Designing an antibody against a bacterial tRNA-specific adenosine deaminase

The target is a bacterial tRNA-specific adenosine deaminase, an enzyme that converts adenosine to inosine in tRNA. The binder is an antibody Fv, numbered sequentially along each chain.

Target sequence: MRASWDEYFMQIAEIVKTRSTCLRRQVGAVIVKDNRIITTGYNGAPSGLKHCTELGGCERERLGVPSGQRHELCRALHAEQNAIIQAAKLGISTDGGTIYITLQPCVICSKMLINAGIKRIVHKGEYPDELSQKILAEAEIEITVMPD

Starting design: VH: EVQLQESGPSLVKPSQTLSLTCSVTGDIVSKDIWSWIRKFPGNKLEYMGYIDQDGNTEYHPSLKSRISITRDTSKNQYYLQLNSVTTEDTATYYCASFVFEVWGAGTTVTVSS VL: DIVLTQSPATLSVTPGDSVSLSCRASQSVEILLHWYQQKSHESPRLLIKYSFLRASGIPSRFSGSGSGTDFTLSINSVETEDFGMYFCQQNFGGPFTFGGGTKLEIK

Predicted starting complex, target first:
Amino acid sequence: MRASWDEYFMQIAEIVKTRSTCLRRQVGAVIVKDNRIITTGYNGAPSGLKHCTELGGCERERLGVPSGQRHELCRALHAEQNAIIQAAKLGISTDGGTIYITLQPCVICSKMLINAGIKRIVHKGEYPDELSQKILAEAEIEITVMPD
Amino acid sequence: EVQLQESGPSLVKPSQTLSLTCSVTGDIVSKDIWSWIRKFPGNKLEYMGYIDQDGNTEYHPSLKSRISITRDTSKNQYYLQLNSVTTEDTATYYCASFVFEVWGAGTTVTVSS
Amino acid sequence: DIVLTQSPATLSVTPGDSVSLSCRASQSVEILLHWYQQKSHESPRLLIKYSFLRASGIPSRFSGSGSGTDFTLSINSVETEDFGMYFCQQNFGGPFTFGGGTKLEIK
Repeated sequence: MRASWDEYFMQIAEIVKTRSTCLRRQVGAVIVKDNRIITTGYNGAPSGLKHCTELGGCERERLGVPSGQRHELCRALHAEQNAIIQAAKLGISTDGGTIYITLQPCVICSKMLINAGIKRIVHKGEYPDELSQKILAEAEIEITVMPD
Repeated sequence: EVQLQESGPSLVKPSQTLSLTCSVTGDIVSKDIWSWIRKFPGNKLEYMGYIDQDGNTEYHPSLKSRISITRDTSKNQYYLQLNSVTTEDTATYYCASFVFEVWGAGTTVTVSS
Repeated sequence: DIVLTQSPATLSVTPGDSVSLSCRASQSVEILLHWYQQKSHESPRLLIKYSFLRASGIPSRFSGSGSGTDFTLSINSVETEDFGMYFCQQNFGGPFTFGGGTKLEIK
């Protein structure tokens, strides 16, 4: 049983989430191997670019885009994406890892997690969409949904 | 209101085994992750290892060959055993919660012939 | 091992002074850096967790900042009960490590 470890790492993901500068939704992620954190990530603009808080607002909000639409207008990467990219930047393998995420992964992030070699996803929020569930099950990835 | 208290010998001879007990009150030892930490003369702190809720352990690599952390759920205690001690193992030993938010009072152990 | 280097080793101040203590990591620990106080004959006491979050019951004169490799503990208007040892600790990489400490002493 791993409830105490999952609580520990999810608490860290929640703290990482508070560093996000996204004005619409903050998300945190932590990748773990052998009960050791190898990287963290939060949603935010690519390194060296101005964050939405520095620009005086969210571009999607300024254009009146409904939540969940036109993600290509957001300069931010997802927390999961940033965690994987950070591991790549540091030369650390994510293969065999568990990722803790404060929100369910979308289908794009689910595909990336599969190819990053993630074996277990622990997340808060809603259960993933139907396509994400199907591909994650096909890849034999364990999913645990933690209550908010 | 979680409280931790170390107990054990204050003097151990070189080459012997150091054995310490941590008594836990205000929490159940099998429901959390518990650690041992030591402080050497000169104020150097060293993390030694943990035991988790399933009884799995992980140890500092430098100690791995001679350390054992165990527990007894019926007594609500967990234990440190350090084999083949030398004078360099003289330290104050603390039990602590894994996130190091709650610490025991500490017990000073001298390794001396 | 991730080495945490604290500076200065000793800081002599008068009550009422404001001070800053430094902790530098040999590689990034992101925000997984924590600060402890240890007074003579007492156990360590958690002050700041995750670089910037005060632990429960810690006075607001204590604050923390930093991420990556460079971290600071700040004490505004030092009080007589603040004298003692201060340690940083990281739980990002294994094994977890502590800094060598800063002694805060009365001038």

The site spans the target's N-terminus, a helical face bearing W5, Y8, I12, I15, V16 and R19, and a strand from R36 to T40. All structures and binding effects here are computed estimates that experiments would have to confirm.

The first variant combines light-chain L32→D and F92→I. L32 packs against target I12 and I37, and F92 against I37. Predicted affinity is far lower, and no reliable pose emerges. A carboxylate among isoleucines is a plausible cause, though the two effects cannot be separated.

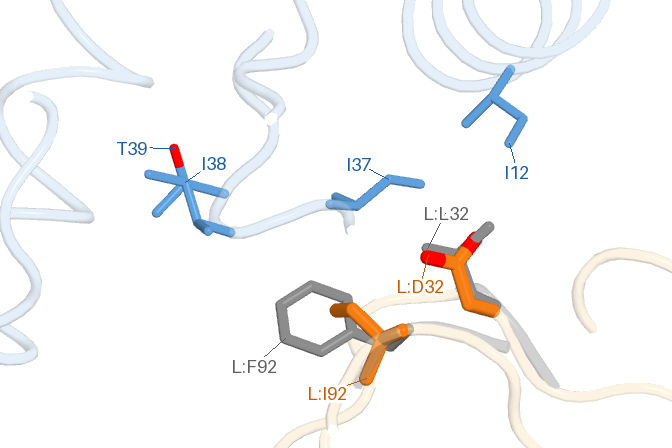
Light-chain L32→D and F92→I, overlaid on the earlier pose near target I12 and I37 to T39, with old side chains gray, new ones orange and target residues blue. The close-ups each come from a single predicted structure, whose polar contacts are dashed; a bond that most other predictions lack is treated as absent in the text.

Heavy-chain D52→Y comes with light-chain Y50→P. D52 hydrogen-bonds to and packs against target W5, while Y50 lies on target I12 and I15. The modelled interface deteriorates sharply, leaving no dependable pose. Tyrosine may crowd W5, and proline both removes an aromatic surface and constrains the backbone.

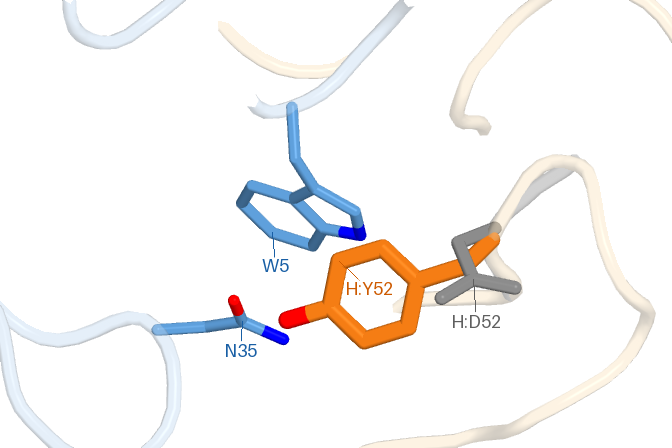
Heavy-chain D52→Y, overlaid on the earlier pose beside target W5 and N35.

Another variant makes heavy-chain F98→Y and light-chain F92→Y. F98 rests on target W5 and Y8, and F92 on target I37. It is predicted to bind much worse, and its placement is uncertain. Each substitution adds only a hydroxyl, which can be costly if buried without a partner.

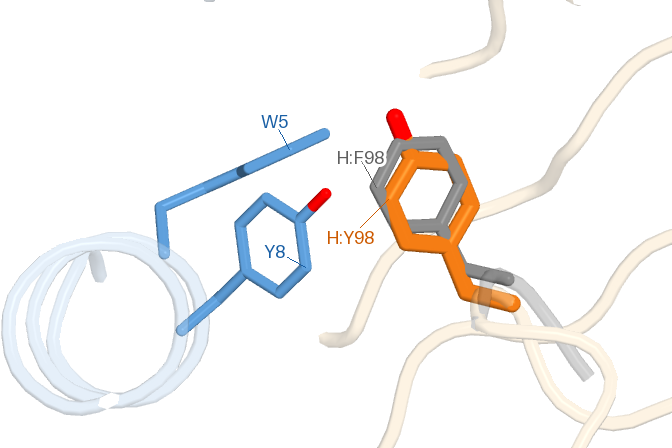
Heavy-chain F98→Y with target W5 and Y8.

Next come heavy-chain I33→F and E58→D. I33 packs on target W5, and E58 forms a salt bridge with target R36. The pair is predicted to strengthen binding and is carried forward. F33 touches target S4 as well as W5, and D58 keeps the salt bridge, although heavy-chain D54 leaves target M1. The ring's broader surface may help, as may the shorter, less flexible acid.

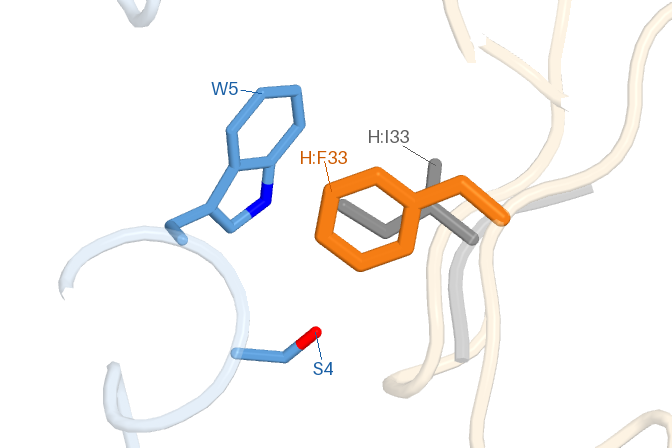
Heavy-chain I33→F with target S4 and W5.

Heavy-chain F98→R is paired with light-chain I31→V. F98 contacts target W5 and Y8, while I31 lies along the helix by target V16 and R19. This is expected to be a much weaker binder, with no trustworthy pose. Arginine brings charge to an aromatic cluster, and valine may fall short of the helix.

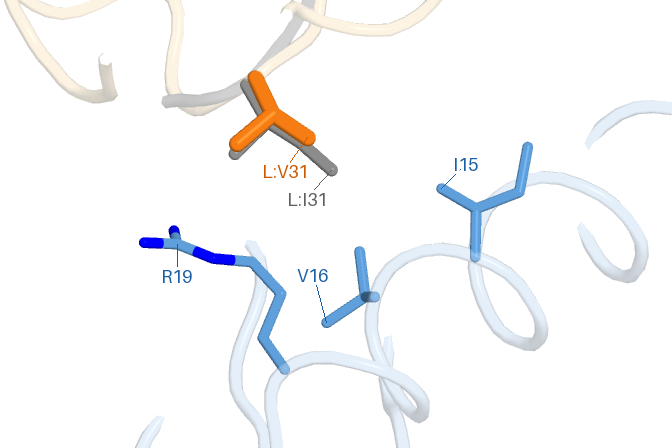
Light-chain I31→V, overlaid on the earlier pose near target I15, V16 and R19.

The next substitutions are light-chain F92→L and F96→W. In the best design so far, F92 covers target I37, I38 and T39, and F96 packs on target R36. The modelled interface improves, so both are kept. L92 holds I37 and I38, while W96 makes no persistent target contact. Light-chain G93 gains a backbone-to-backbone hydrogen bond with target I37, and light-chain E30 gains packing on target T39 and a bond to the T40 backbone. The smaller leucine may let the loop settle against the strand, though W96 could contribute indirectly.

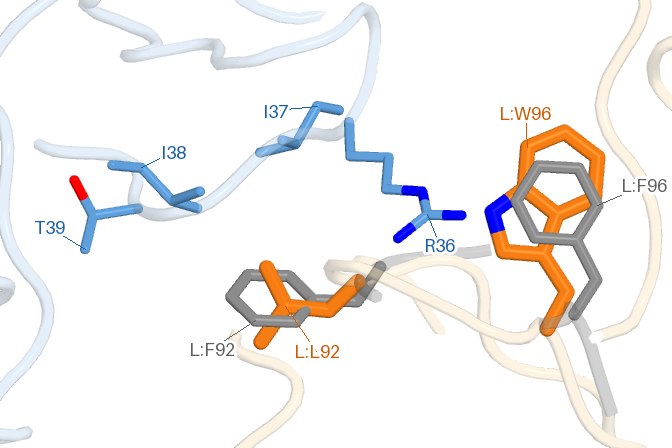
Light-chain F92→L and F96→W with target R36 to T39.

Heavy-chain D58→T and light-chain I31→L alter the salt-bridge partner of target R36 and a residue resting on target V16 and R19. Together they are predicted to weaken binding greatly, and the model finds no convincing pose. Threonine cannot supply the negative charge, and leucine's different branching may fit the helix poorly.

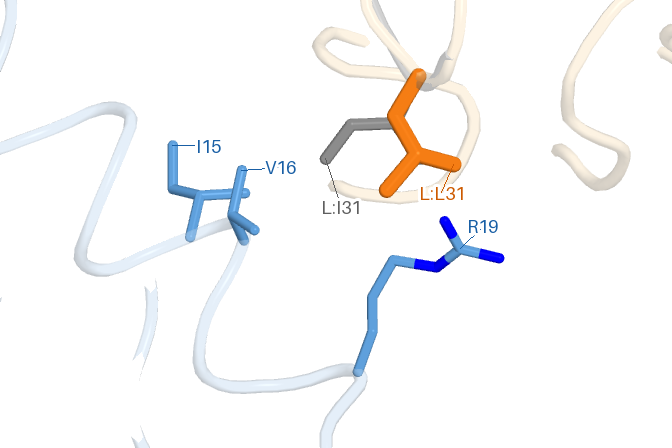
Light-chain I31→L, overlaid on the earlier pose near target I15, V16 and R19.

Light-chain N91→D and L92→R change neighbors: N91 hydrogen-bonds to target Y8, and L92 packs on target I37 and I38. Predicted affinity is lower. D91 only grazes Y8, and R92 trades the packing for a hydrogen bond to the I38 backbone. The bonds from light-chain G93 to target I37 and light-chain S67 to target R19 also disappear. The new polar contact apparently cannot repay these losses.

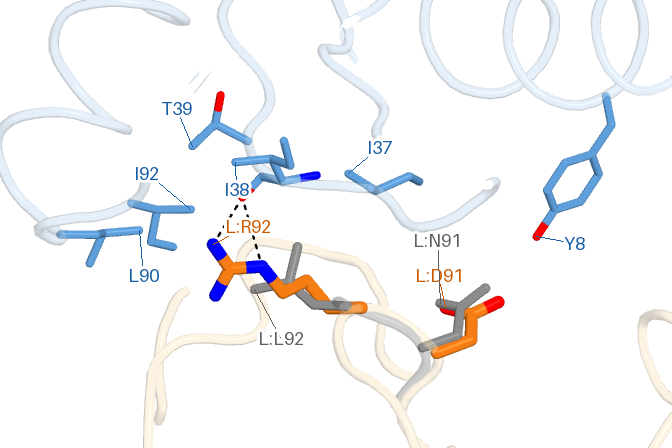
Light-chain N91→D and L92→R with target Y8, I37 to T39, L90 and I92.

Heavy-chain D32→I accompanies light-chain Y50→A. D32 just brushes target A3, whereas Y50 packs on target I12 and I15. The variant is predicted to bind far worse. I32 spreads over target A3, S4, W5 and Y8, but heavy-chain F33 loses A3 and S4, and A50 retains only I15. The isoleucine may partly displace its neighbor, while alanine probably leaves a gap over I12.

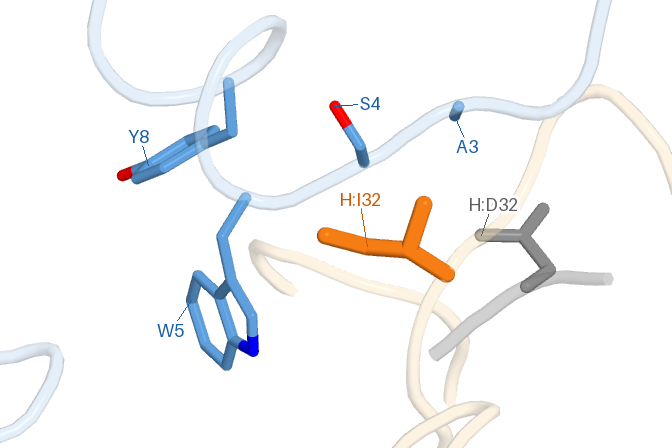
Heavy-chain D32→I with target A3, S4, W5 and Y8.

Heavy-chain V99→Y and light-chain I31→F enlarge residues touching target Y8 and target V16 and R19, respectively. The modelled interface deteriorates greatly. Y99 reaches target W5, Y8 and F9 and bonds to the N35 backbone, and F31 keeps the old partners. However, heavy-chain D52 stops packing on W5, and the hydrogen bonds of light-chain S67 and G93 are lost. The added bulk may push the antibody out of its seat.

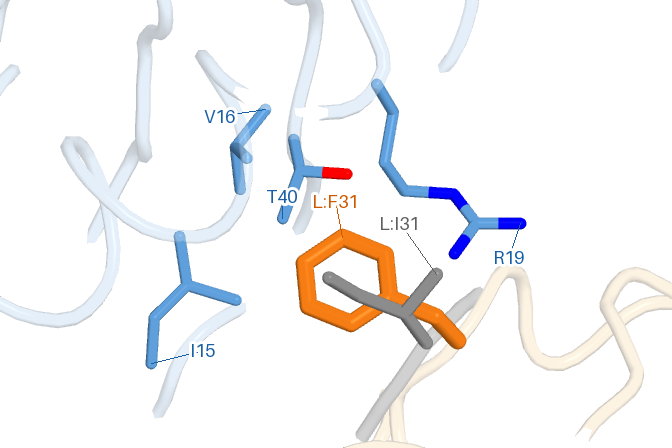
Light-chain I31→F with target I15, V16, R19 and T40.

Heavy-chain Y50→W is tried with light-chain N91→E. This Y50 packs on target W5, and N91 hydrogen-bonds to target Y8. The result is expected to be a stronger binder and becomes the best design so far. W50 contacts both W5 and target N35, and E91 keeps the bond to Y8. Light-chain Y50 now bonds to Y8 too, and light-chain L32 reaches target T40, while heavy-chain V99 leaves Y8. The larger ring may cover W5 better, and glutamate may reach the Y8 hydroxyl where the shorter aspartate hardly did, but neither is tested alone.

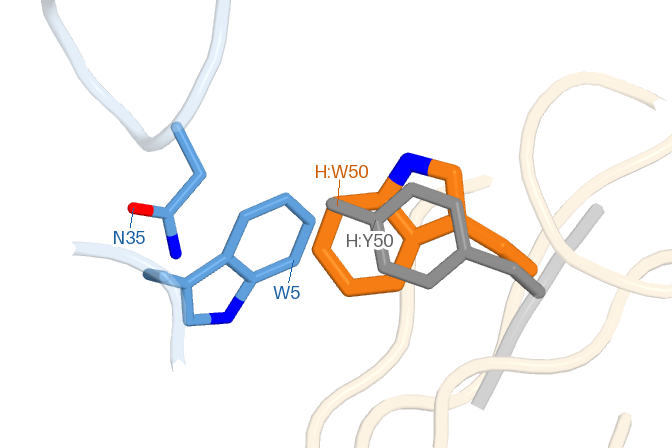
Heavy-chain Y50→W with target W5 and N35.

Light-chain L53→R and L92→N replace leucines that pack on target I15 and on target I37 and I38, respectively. Predicted affinity is much lower. R53 still touches I15, but N92 scarcely meets the strand. Light-chain Y50 loses its bond to target Y8, and light-chain F52 leaves I15. Polar replacements seem poorly suited to these isoleucine surfaces.

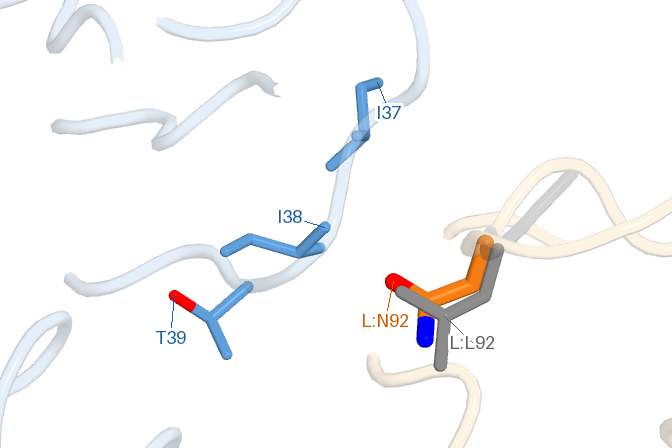
Light-chain L92→N with target I37, I38 and T39.

The following variant carries light-chain E30→N and G93→F. E30 packs on target T39 and T40 and bonds to both the side chain and backbone of T40, while G93 pairs with the target I37 backbone. These substitutions are predicted to weaken binding considerably. N30 keeps only the T40 side-chain bond. F93 preserves the backbone pairing and adds packing on target R36 and I38, and heavy-chain D32 and F33 pick up target R2, but light-chain S67 releases target R19. The looser hold on T40 may outweigh the gains, or the loop may need glycine's flexibility.

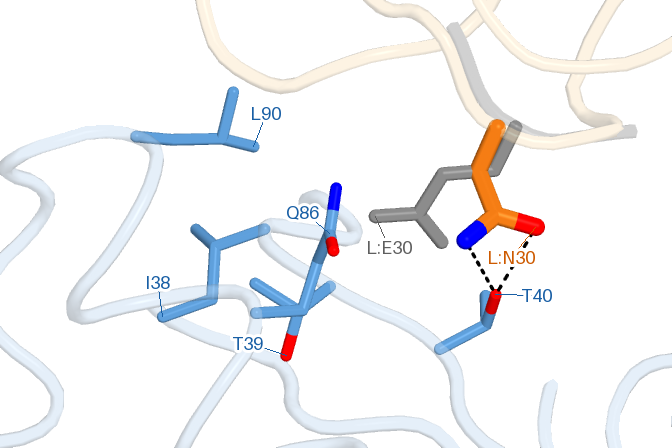
Light-chain E30→N with target I38, T39, T40, Q86 and L90.

Heavy-chain D32→M goes with light-chain L92→D. D32 has only a glancing contact with target A3, and L92 sits on target I37 and I38. The variant is expected to be a far weaker binder. M32 merely skims target M1 and A3, and D92 hardly touches the strand. Despite small gains elsewhere, light-chain Y50 again loses its bond to target Y8 and light-chain F52 leaves target I15. An acid facing the isoleucines is the likelier problem.

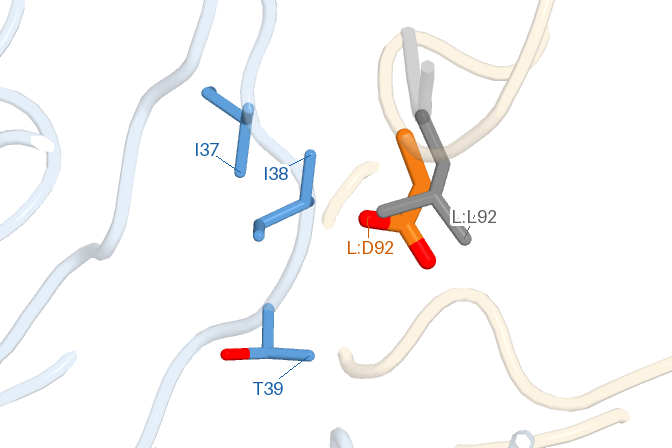
Light-chain L92→D with target I37, I38 and T39.

Heavy-chain Y59→L is combined with light-chain L92→N. Y59 lightly touches target R36, and L92 packs on target I37 and I38. This design is predicted to bind worse. L59 has no lasting target contact and N92 again only skims the strand, although light-chain E30 gains a hydrogen bond to target Q86. Two setbacks sharing N92 suggest that the leucine's packing matters, and the larger one suggests an extra cost from light-chain R53.

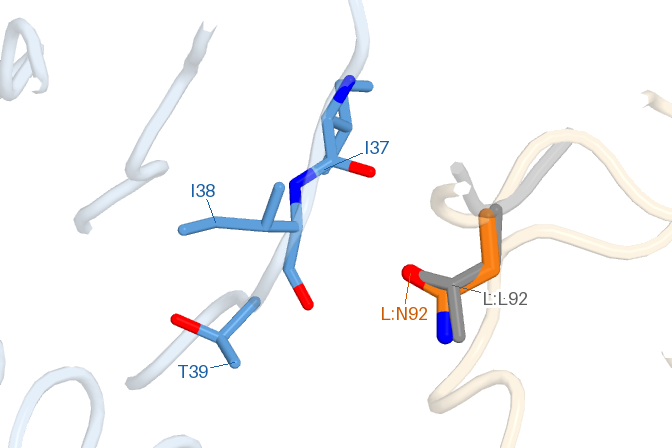
Light-chain L92→N with target I37, I38 and T39.

Light-chain E91→W and L92→Y exchange the residue bonded to target Y8 and the one packed on target I37 and I38. The modelled interface deteriorates markedly. W91 packs on target I12 but gives up the Y8 bond, while Y92 keeps both isoleucines and bonds to the I38 backbone. Light-chain E30 loses target T39 and the T40 backbone, and light-chain L32 leaves T40. Two large rings may wedge the light chain away from the strand.

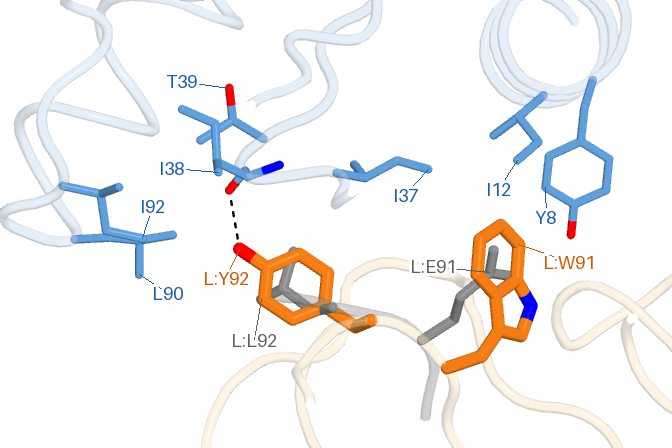
Light-chain E91→W and L92→Y with target Y8, I12, I37 to T39, L90 and I92.

The best design overall carries heavy-chain I33→F, Y50→W and E58→D with light-chain N91→E, F92→L and F96→W. It is predicted to bind far better than the start, and its interface is modelled with confidence.

Final design: VH: EVQLQESGPSLVKPSQTLSLTCSVTGDIVSKDFWSWIRKFPGNKLEYMGWIDQDGNTDYHPSLKSRISITRDTSKNQYYLQLNSVTTEDTATYYCASFVFEVWGAGTTVTVSS VL: DIVLTQSPATLSVTPGDSVSLSCRASQSVEILLHWYQQKSHESPRLLIKYSFLRASGIPSRFSGSGSGTDFTLSINSVETEDFGMYFCQQELGGPWTFGGGTKLEIK

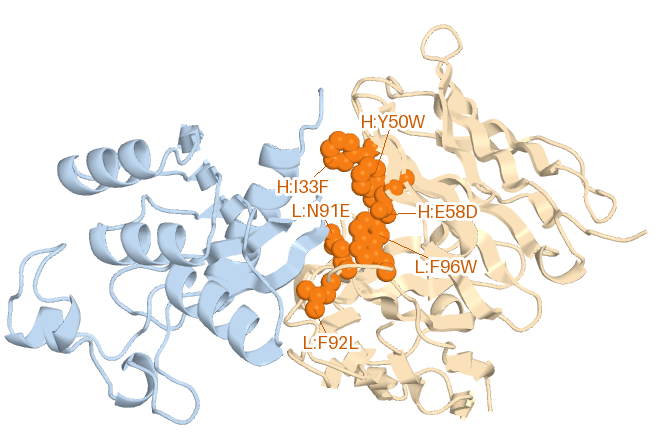
The whole final complex, with the target pale blue, the binder pale orange and side chains that differ from the start as orange spheres.

Because every variant changes two residues, the preferences at single positions remain inferences. The predictions favor surrounding target W5 with aromatic rings at heavy-chain 33, 50 and 98, alongside the hydrogen bond from heavy-chain D52. Target Y8 is best served by polar partners that reach it, light-chain E91 and Y50, and target R36 by an acid at heavy-chain 58. The helical patch of target I12, I15 and V16 suits the nonpolar surfaces of light-chain I31, Y50, F52 and L53. Along the strand, the models favor light-chain L32 and L92 against the isoleucines, G93 pairing with the target I37 backbone, and E30 holding target T40.

The predictions argue against charged or small polar side chains at light-chain 32 and 92, removing the ring at light-chain 50, and reshaping light-chain I31 or heavy-chain F98. They also disfavor bulk that gains local contacts while breaking hydrogen bonds elsewhere in the interface.